The target is the copper chaperone PCu(A)C from Gammaproteobacteria: MRPFLLVISLLFSAYSVAAESSIAVKEVYARATPPNAPTSAIFLSLHNRGDQDISLVAAATPAAGRVELHTMLMDGDVMKMRQVKEIKVAANTMVELKPGGLHLMLFDLQIPFKEGEELQLTLDFSDGSQQQLQVPINKVMHKMKHHH

The starting minibinder is: ENVEQLEERGLKVIMNHLLFFWPESYVKDGKLILKASDGGVVIIYFDNGKIKIESDNISERMLEQVKYLTELGLEEFKMILAAE

In silico complex, binder last:
């Protein structure tokens, strides 16, 4: 009789622990392309609300044959694209994947990337957590500036 | 700002739309140069105020993507100029 109260309390606690990852993914979009384009990119922000460093280690979508984590580096006046193994998000910080920097590079597109449509994206994190997102497809013509 | 400086600014705006798809990209001597890993090259510049695109060893599909993204970059540059 008294053991039932402890079991109910544990069940509620376990249910609460199944809540979302400490990483919040924001401002996600994929770059629209002309028909038959072989590649595209996804941009987003990673906000680490936790007290431990967490890395994005992989990404996948049915809309592409391969997804790689990339960065842009400046070597003199030359912009160079480089693949990275992970994107680290320090505890209580944020990282932007934005034009001119870090991004998800999509290869071997399986569908046309039309503005106004969406695609599925799966993100794998270093803590073993996974997030699935619906990603809107937008033209990369930013009319609004970020705060300057 | 003279015409040469204005065109260089325009090429840099265009480059920002293209650089994610190219191992190397840069603006030099009034030309935006994109280099592929396999030796393919794209050269983009203004000729009498009009965008010109030249390519060597680049697939038709990739060239179509370059043309599309170049137009988006040019449209963004025109909007930047209109806001100044």
């Amino acid at each position: 009789m008294r053991p039932f109260l402890l079991v109910i309390s544990l069940l509620f606690s376990a249910y609460s622990v199944a809540a979302e990852s400490s990483i919040a993914v924001k401002e996600v979009y994929a770059r629209a392309t002309p028909p038959n384009a072989p590649t595209s990119a996804i941009f987003l922000s990673l906000h680490n609300r936790g007290d431990q460093d967490i890395s994005l280690v992989a990404a996948a979508t049915p809309a592409a044959g391969r997804v790689e984590l990339h960065t842009m580096l400046m070597d003199g006046d030359v912009m160079k694209m480089r693949q990275v193994k992970e994107i680290k998000v320090a505890a209580n910080t944020m990282v932007e994947l934005k034009p001119g920097g870090l991004h998800l590079m999509l290869f071997d597109l399986q569908i046309p990337f039309k503005e106004g449509e969406e695609l599925q994206l799966t993100l794998d994190f270093s803590d073993g957590s996974q997030q699935q997102l619906q990603v809107p497809i937008n033209k990369v013509m930013h009319k609004m500036k970020h705060h300057h | 700002e003279n015409v040469e400086q204005l065109e260089e600014r325009g090429l840099k705006v265009i480059m920002n739309h293209l650089l994610f798809f190219w191992p190397e990209s840069y603006v030099k001597d009034g030309k935006l140069i994109l280099k592929a890993s396999d030796g393919g090259v794209v050269i983009i510049y203004f000729d009498n105020g009009k965008i010109k695109i030249e390519s060597d060893n680049i697939s038709e599909r990739m060239l179509e993507q370059v043309k599309y993204l170049t137009e988006l970059g040019l449209e963004e540059f025109k909007m930047i100029l209109a806001a100044e």

Every structure and outcome here is a computed prediction, with no binding measurement behind it.

What does p.Leu72Ile do in the binder's second helix, where Leu72 grazes target Met141? It is computed to be neutral, so the starting design remains the running best. Ile72 brushes target Arg31, Lys139 and Val140, and such light contact probably suits either isomer.

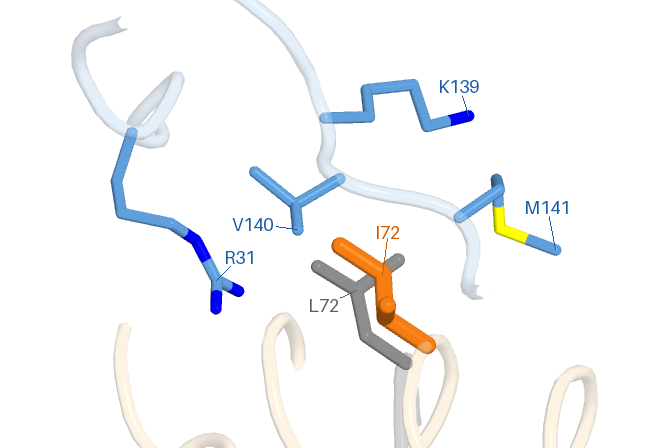
Mutation p.Leu72Ile, with the old side chain in gray, the new in orange, and target Arg31, Lys139, Val140 and Met141 in blue. These views use one predicted model apiece and draw its polar contacts as dashes; the text follows the consensus of the predictions, so the two can differ.

How does p.Phe20Leu fare in the first helix, where Phe20 rests against target Phe43, Pro99 and His103? The mutation is expected to hurt. The mutant cannot be placed reliably on the target; perhaps leucine gives up the ring's packing without offering a polar interaction in return.

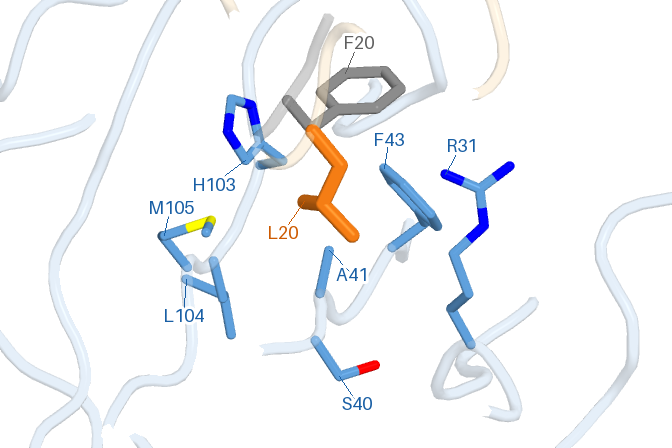
Mutant p.Phe20Leu laid onto the earlier pose, near target Arg31, Phe43 and His103.

Does p.Trp22Phe matter in a binder loop, where Trp22 only skims target Met81? The prediction hardly moves. Phe22 meets the same methionine just as lightly, suggesting that the larger ring adds little.

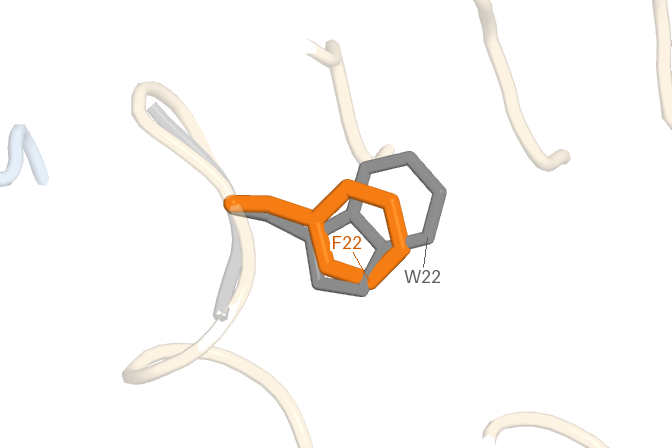
Mutation p.Trp22Phe, with no target residue near enough to draw.

What follows from p.Leu69Lys, at a second-helix leucine that leans on target Arg31? It is predicted to destabilize the complex. No dependable arrangement emerges, but a positive charge beside arginine is a plausible cause.

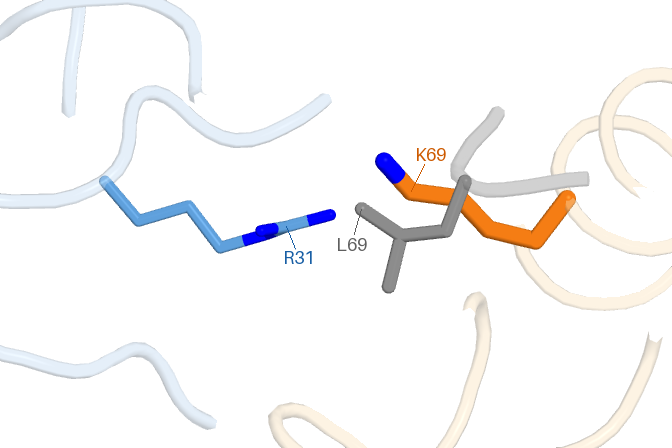
Mutation p.Leu69Lys beside target Arg31.

What about p.Gln65Leu in the same helix? Gln65 touches target Ala37 and hydrogen-bonds to the backbone and side chain of target Thr39. The mutation is computed to be favorable, and this mutant becomes the running best. Leu65 lies against target Thr33, Pro34 and Ala37, and covering this largely nonpolar loop apparently outweighs the lost hydrogen bonds.

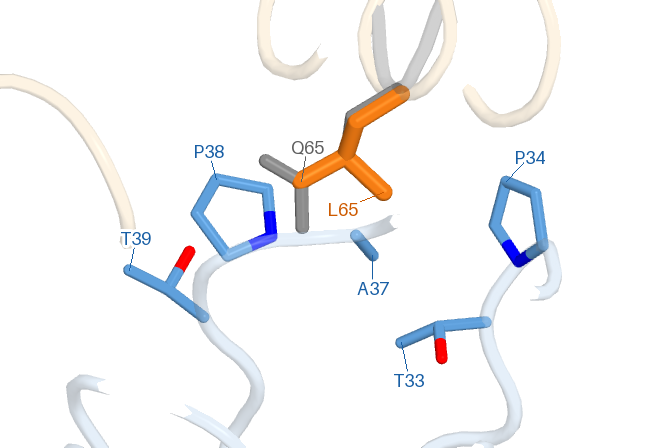
Mutation p.Gln65Leu among target Thr33, Pro34, Ala37 and Thr39.

How does the complex respond to p.Glu76Arg, where second-helix Glu76 brushes target His142 and Met144? This charge reversal is expected to hurt. Arg76 just reaches His142, while binder Leu72 loses its packing against target Lys139. Repulsion from that lysine may contribute.

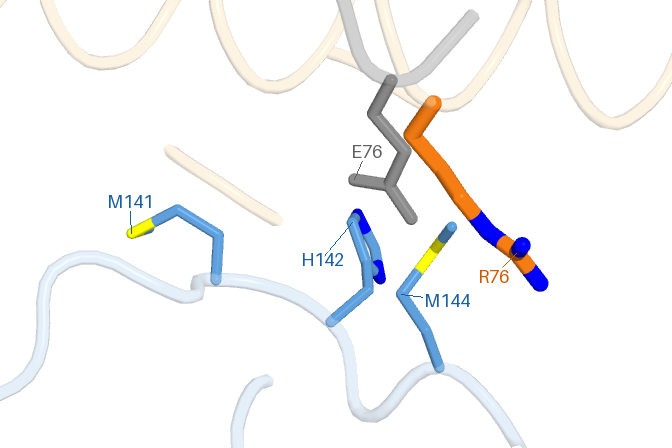
Mutation p.Glu76Arg near target Met141, His142 and Met144.

What happens with p.Phe20Gln? In the running best, Phe20 contacts target Phe43, Pro99, Gly100 and His103. The change is computed to be strongly unfavorable. The mutant's placement is uncertain, but a flexible, neutral amide may gain too little to replace the ring's packing.

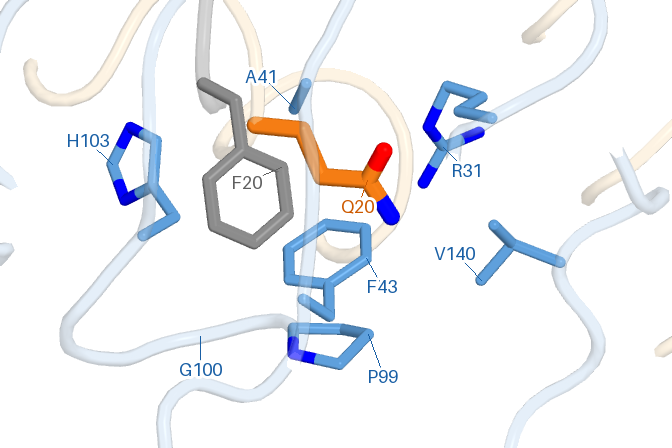
Mutant p.Phe20Gln laid onto the earlier pose, near target Phe43, Pro99, Gly100 and His103.

What does p.Glu76Asp do to the binder's light contact with target His142 and Met144? It is predicted to destabilize the complex greatly, and leaves no trustworthy model of the contacts. Since the charge is unchanged, aspartate's poor fit to a helix is a possible reason.

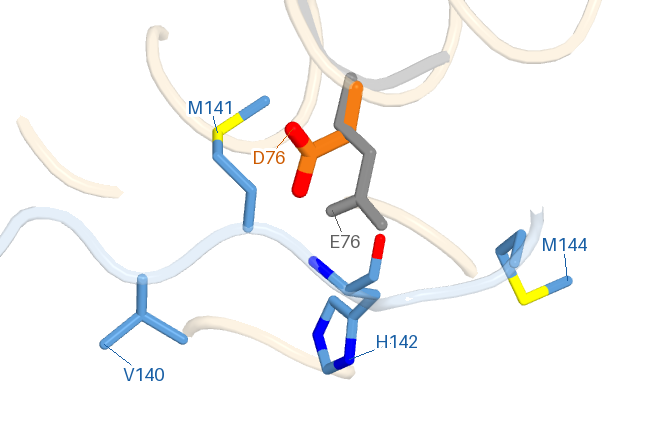
Mutant p.Glu76Asp laid onto the earlier pose, near target Met141, His142 and Met144.

How does p.Ser25Asn play out in the binder's first strand, where Ser25 hydrogen-bonds backbone to backbone with target Met79? The result is computed to be unfavorable. The new contacts cannot be established, though asparagine, often a poor strand former, may disturb the pairing.

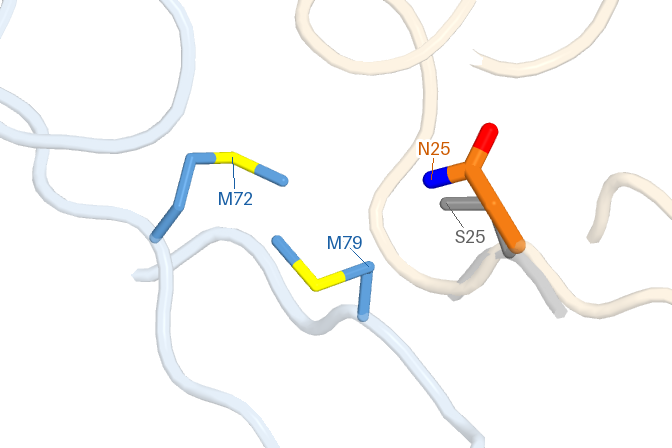
Mutation p.Ser25Asn beside target Met72 and Met79.

What comes of p.Phe20Tyr, which adds a hydroxyl to the ring lying against target Phe43, Pro99, Gly100 and His103? It is expected to hurt. Tyr20 hydrogen-bonds to target Arg31 and touches Ala41, Phe43 and His103 on the target, but leaves Pro99 and Gly100. The new bond seemingly does not repay that shift.

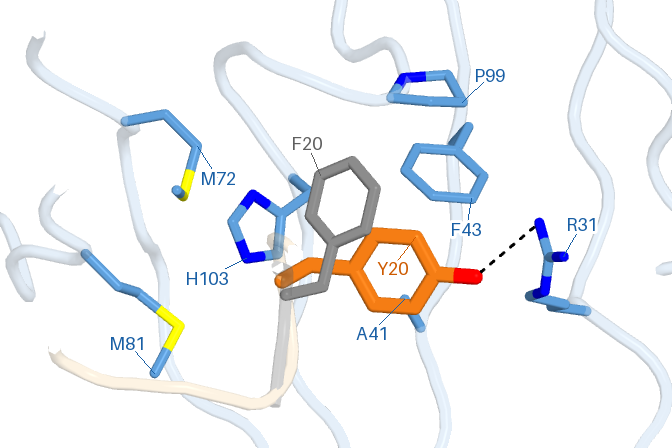
Mutation p.Phe20Tyr among target Arg31, Ala41, Phe43, Pro99 and His103.

Does p.His17Arg matter in the first helix, where His17 grazes target Arg31 and Val140? A large destabilization of the complex is predicted. The mutant finds no convincing placement, possibly because a long, positive side chain is unwelcome beside Arg31.

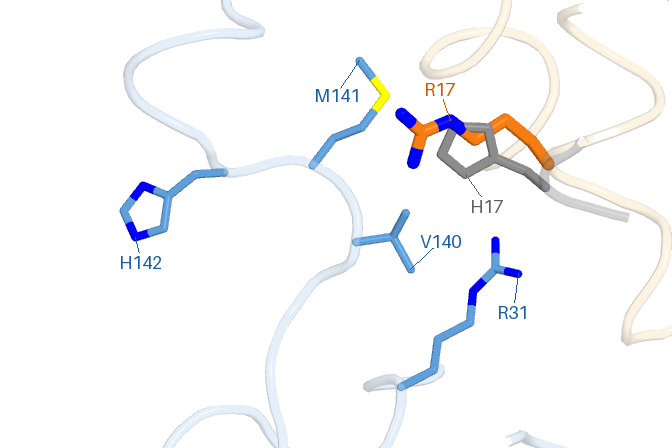
Mutation p.His17Arg near target Arg31, Val140, Met141 and His142.

What is the effect of p.Pro23Ala in the first strand, where the backbone of Pro23 hydrogen-bonds to that of target Met81? It is expected to help, and joins p.Gln65Leu in the running best. Ala23 keeps the bond, while binder Phe20 loses touch with target Pro99. These contacts do not explain the gain, though removing proline's constraint may let the strand settle more easily.

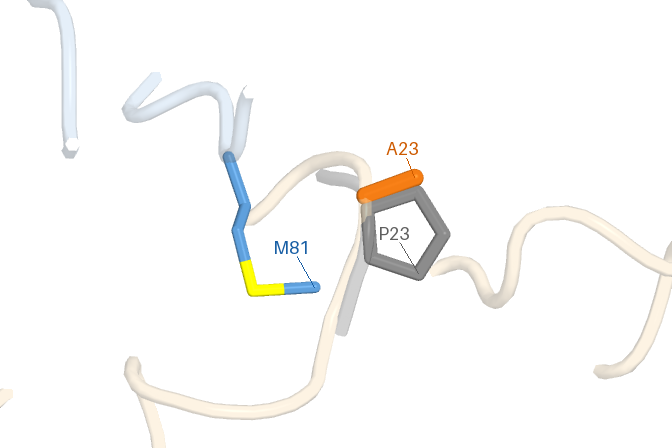
Mutation p.Pro23Ala beside target Met81.

How does p.Phe20Asp fare? Phe20 now lies against target Arg31, Ser40, Ala41, His103 and Met105, and its backbone hydrogen-bonds to His103. The mutation is predicted to stabilize the complex greatly and is carried into the running best. Asp20 keeps that bond, forms a salt bridge with target Arg31, hydrogen-bonds to the backbone of target Gly100, and nestles against target Phe43, Pro99 and His103. Binder Leu19 and Phe21 gain contact with target Gly100 and Arg31 respectively, while binder Met79 parts from target Met144. A short carboxylate probably satisfies polar partners here that a ring can only cover.

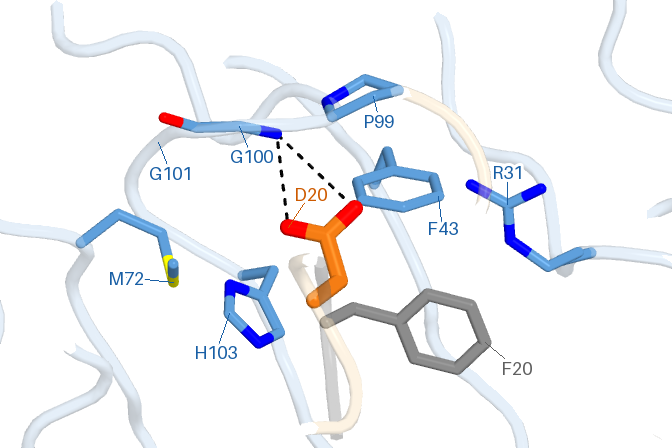
Mutation p.Phe20Asp among target Arg31, Phe43, Pro99, Gly100 and His103.

What does p.His17Leu do, now that binder His17 rests on target Met141? It is computed to be unfavorable. Leu17 loses that contact, and its backbone hydrogen-bonds to target Arg31 instead. The flat histidine ring may fit the methionine better.

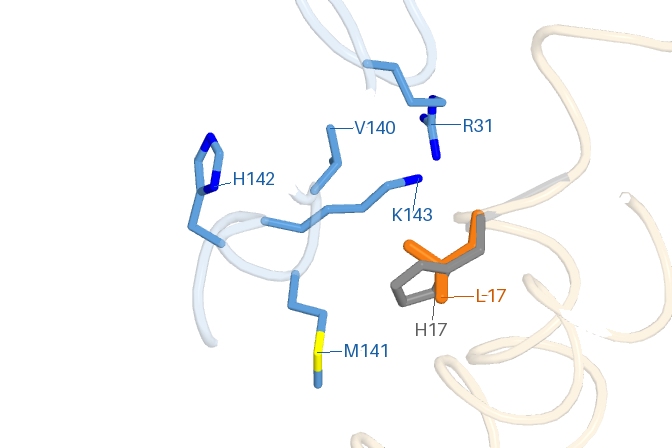
Mutation p.His17Leu near target Arg31, Met141 and His142.

And p.Leu65Met, where binder Leu65 covers target Thr33 and Ala37? No appreciable change is expected, so leucine stays. Met65 lies on target Thr33 and Pro34, suggesting that either nonpolar side chain serves. Binder Asp20 loses its salt bridge, perhaps offset by new contacts from binder Phe21 to target Ala41 and from binder Leu69 to target Arg31.

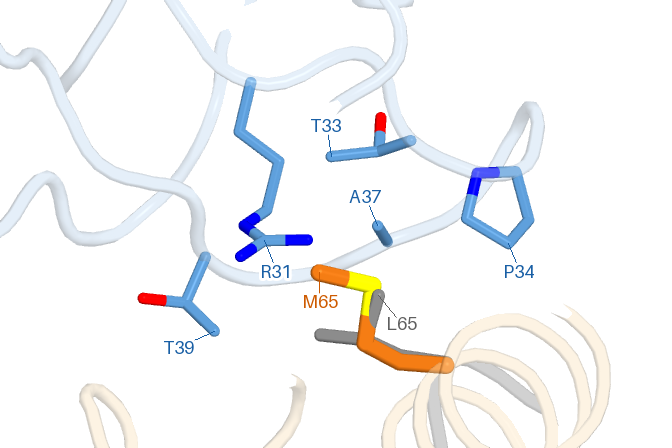
Mutation p.Leu65Met beside target Thr33, Pro34 and Ala37.

What results from p.Asn16Leu, where first-helix Asn16 skims target His142? It is computed to be neutral and is not kept. Leu16 only brushes target Arg31 and His142, so it probably sits at the rim. Binder Tyr68, Leu69 and Glu76 gain contacts with target Ala32, Arg31 and Met141 respectively, without evident benefit.

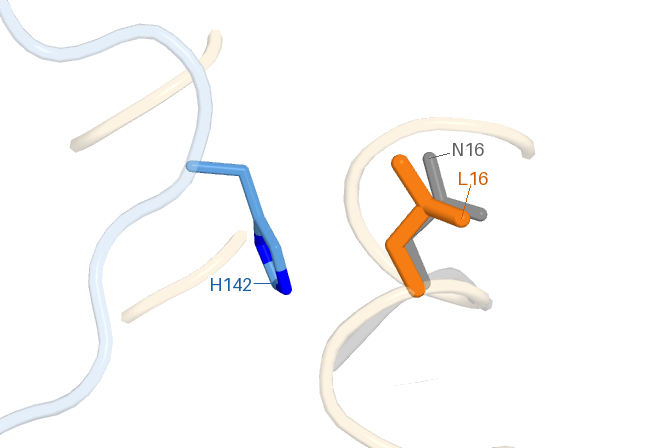
Mutation p.Asn16Leu beside target His142.

How does the complex take p.His17Thr, which replaces the binder's ring against target Met141 with a small, branched side chain? The mutation is expected to hurt. Like leucine, Thr17 trades that contact for a hydrogen bond from its backbone to target Arg31, again suggesting that histidine's shape matters.

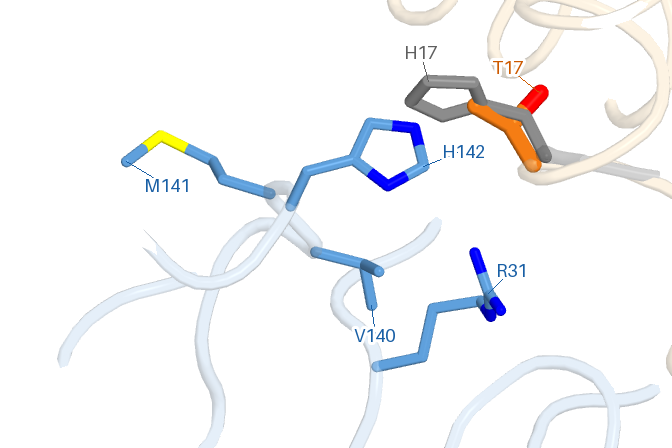
Mutation p.His17Thr near target Arg31, Val140 and Met141.

What happens with p.Glu76Ala, where binder Glu76 now lies against target His142? Predicted stability is about the same, and glutamate stays. Ala76 touches target Met141, while binder Asn16 and His17 gain hydrogen bonds with target His142. The negative charge thus seems dispensable, at least when the replacement is small and suits a helix.

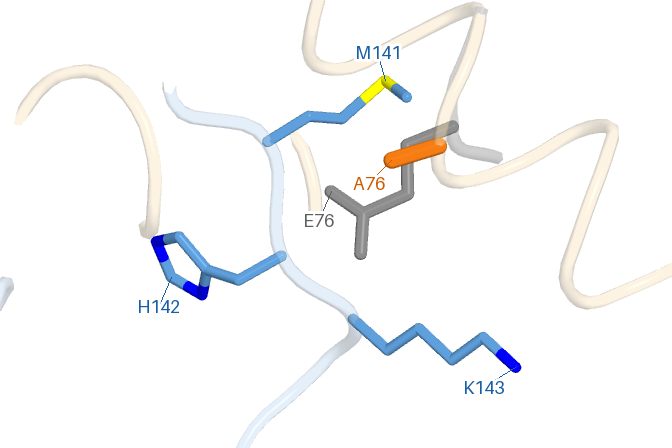
Mutation p.Glu76Ala near target Met141, His142 and Lys143.

The best design overall is p.Asp-free at its old position 20 no longer: it carries p.Phe20Asp/p.Pro23Ala/p.Gln65Leu, is computed to be far more favorable than the start, and has a confidently modelled interface. Its sequence is: ENVEQLEERGLKVIMNHLLDFWAESYVKDGKLILKASDGGVVIIYFDNGKIKIESDNISERMLELVKYLTELGLEEFKMILAAE

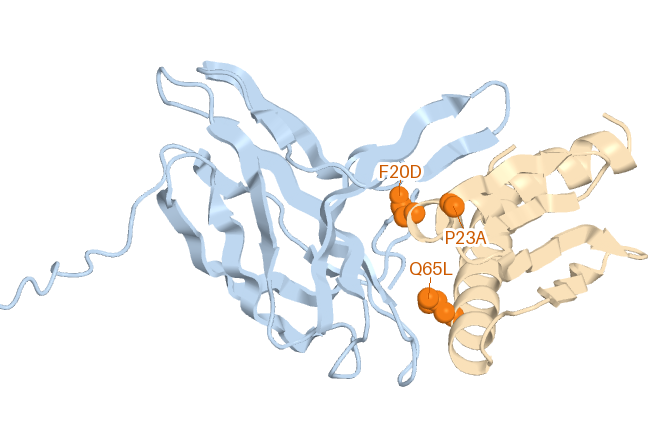
The whole final complex, with the target in pale blue, the binder in pale orange, and the side chains from p.Phe20Asp/p.Pro23Ala/p.Gln65Leu as orange spheres.

The predictions favor a binder with a short, acidic side chain at position 20, within reach of target Arg31 and the backbone of target Gly100. Nonpolar neighbors flank it in the model, with Leu19 on target Met72 and Gly100, and Phe21 on target Arg31, Thr39, Ser40 and Met105. Binder positions 23 and 25 pair through their backbones with target Met81 and Met79, preferring alanine to proline at 23 and serine to asparagine at 25. At binder position 65, leucine or methionine suits the target loop from Thr33 to Ala37, and histidine is the best residue tried at 17, beside target Met141.

Binder positions 16, 22 and 72 tolerate the nonpolar replacements tried. The predictions argue against positive side chains at binder positions 17, 69 and 76, aspartate at 76, leucine or threonine at 17, and leucine, glutamine or tyrosine at 20.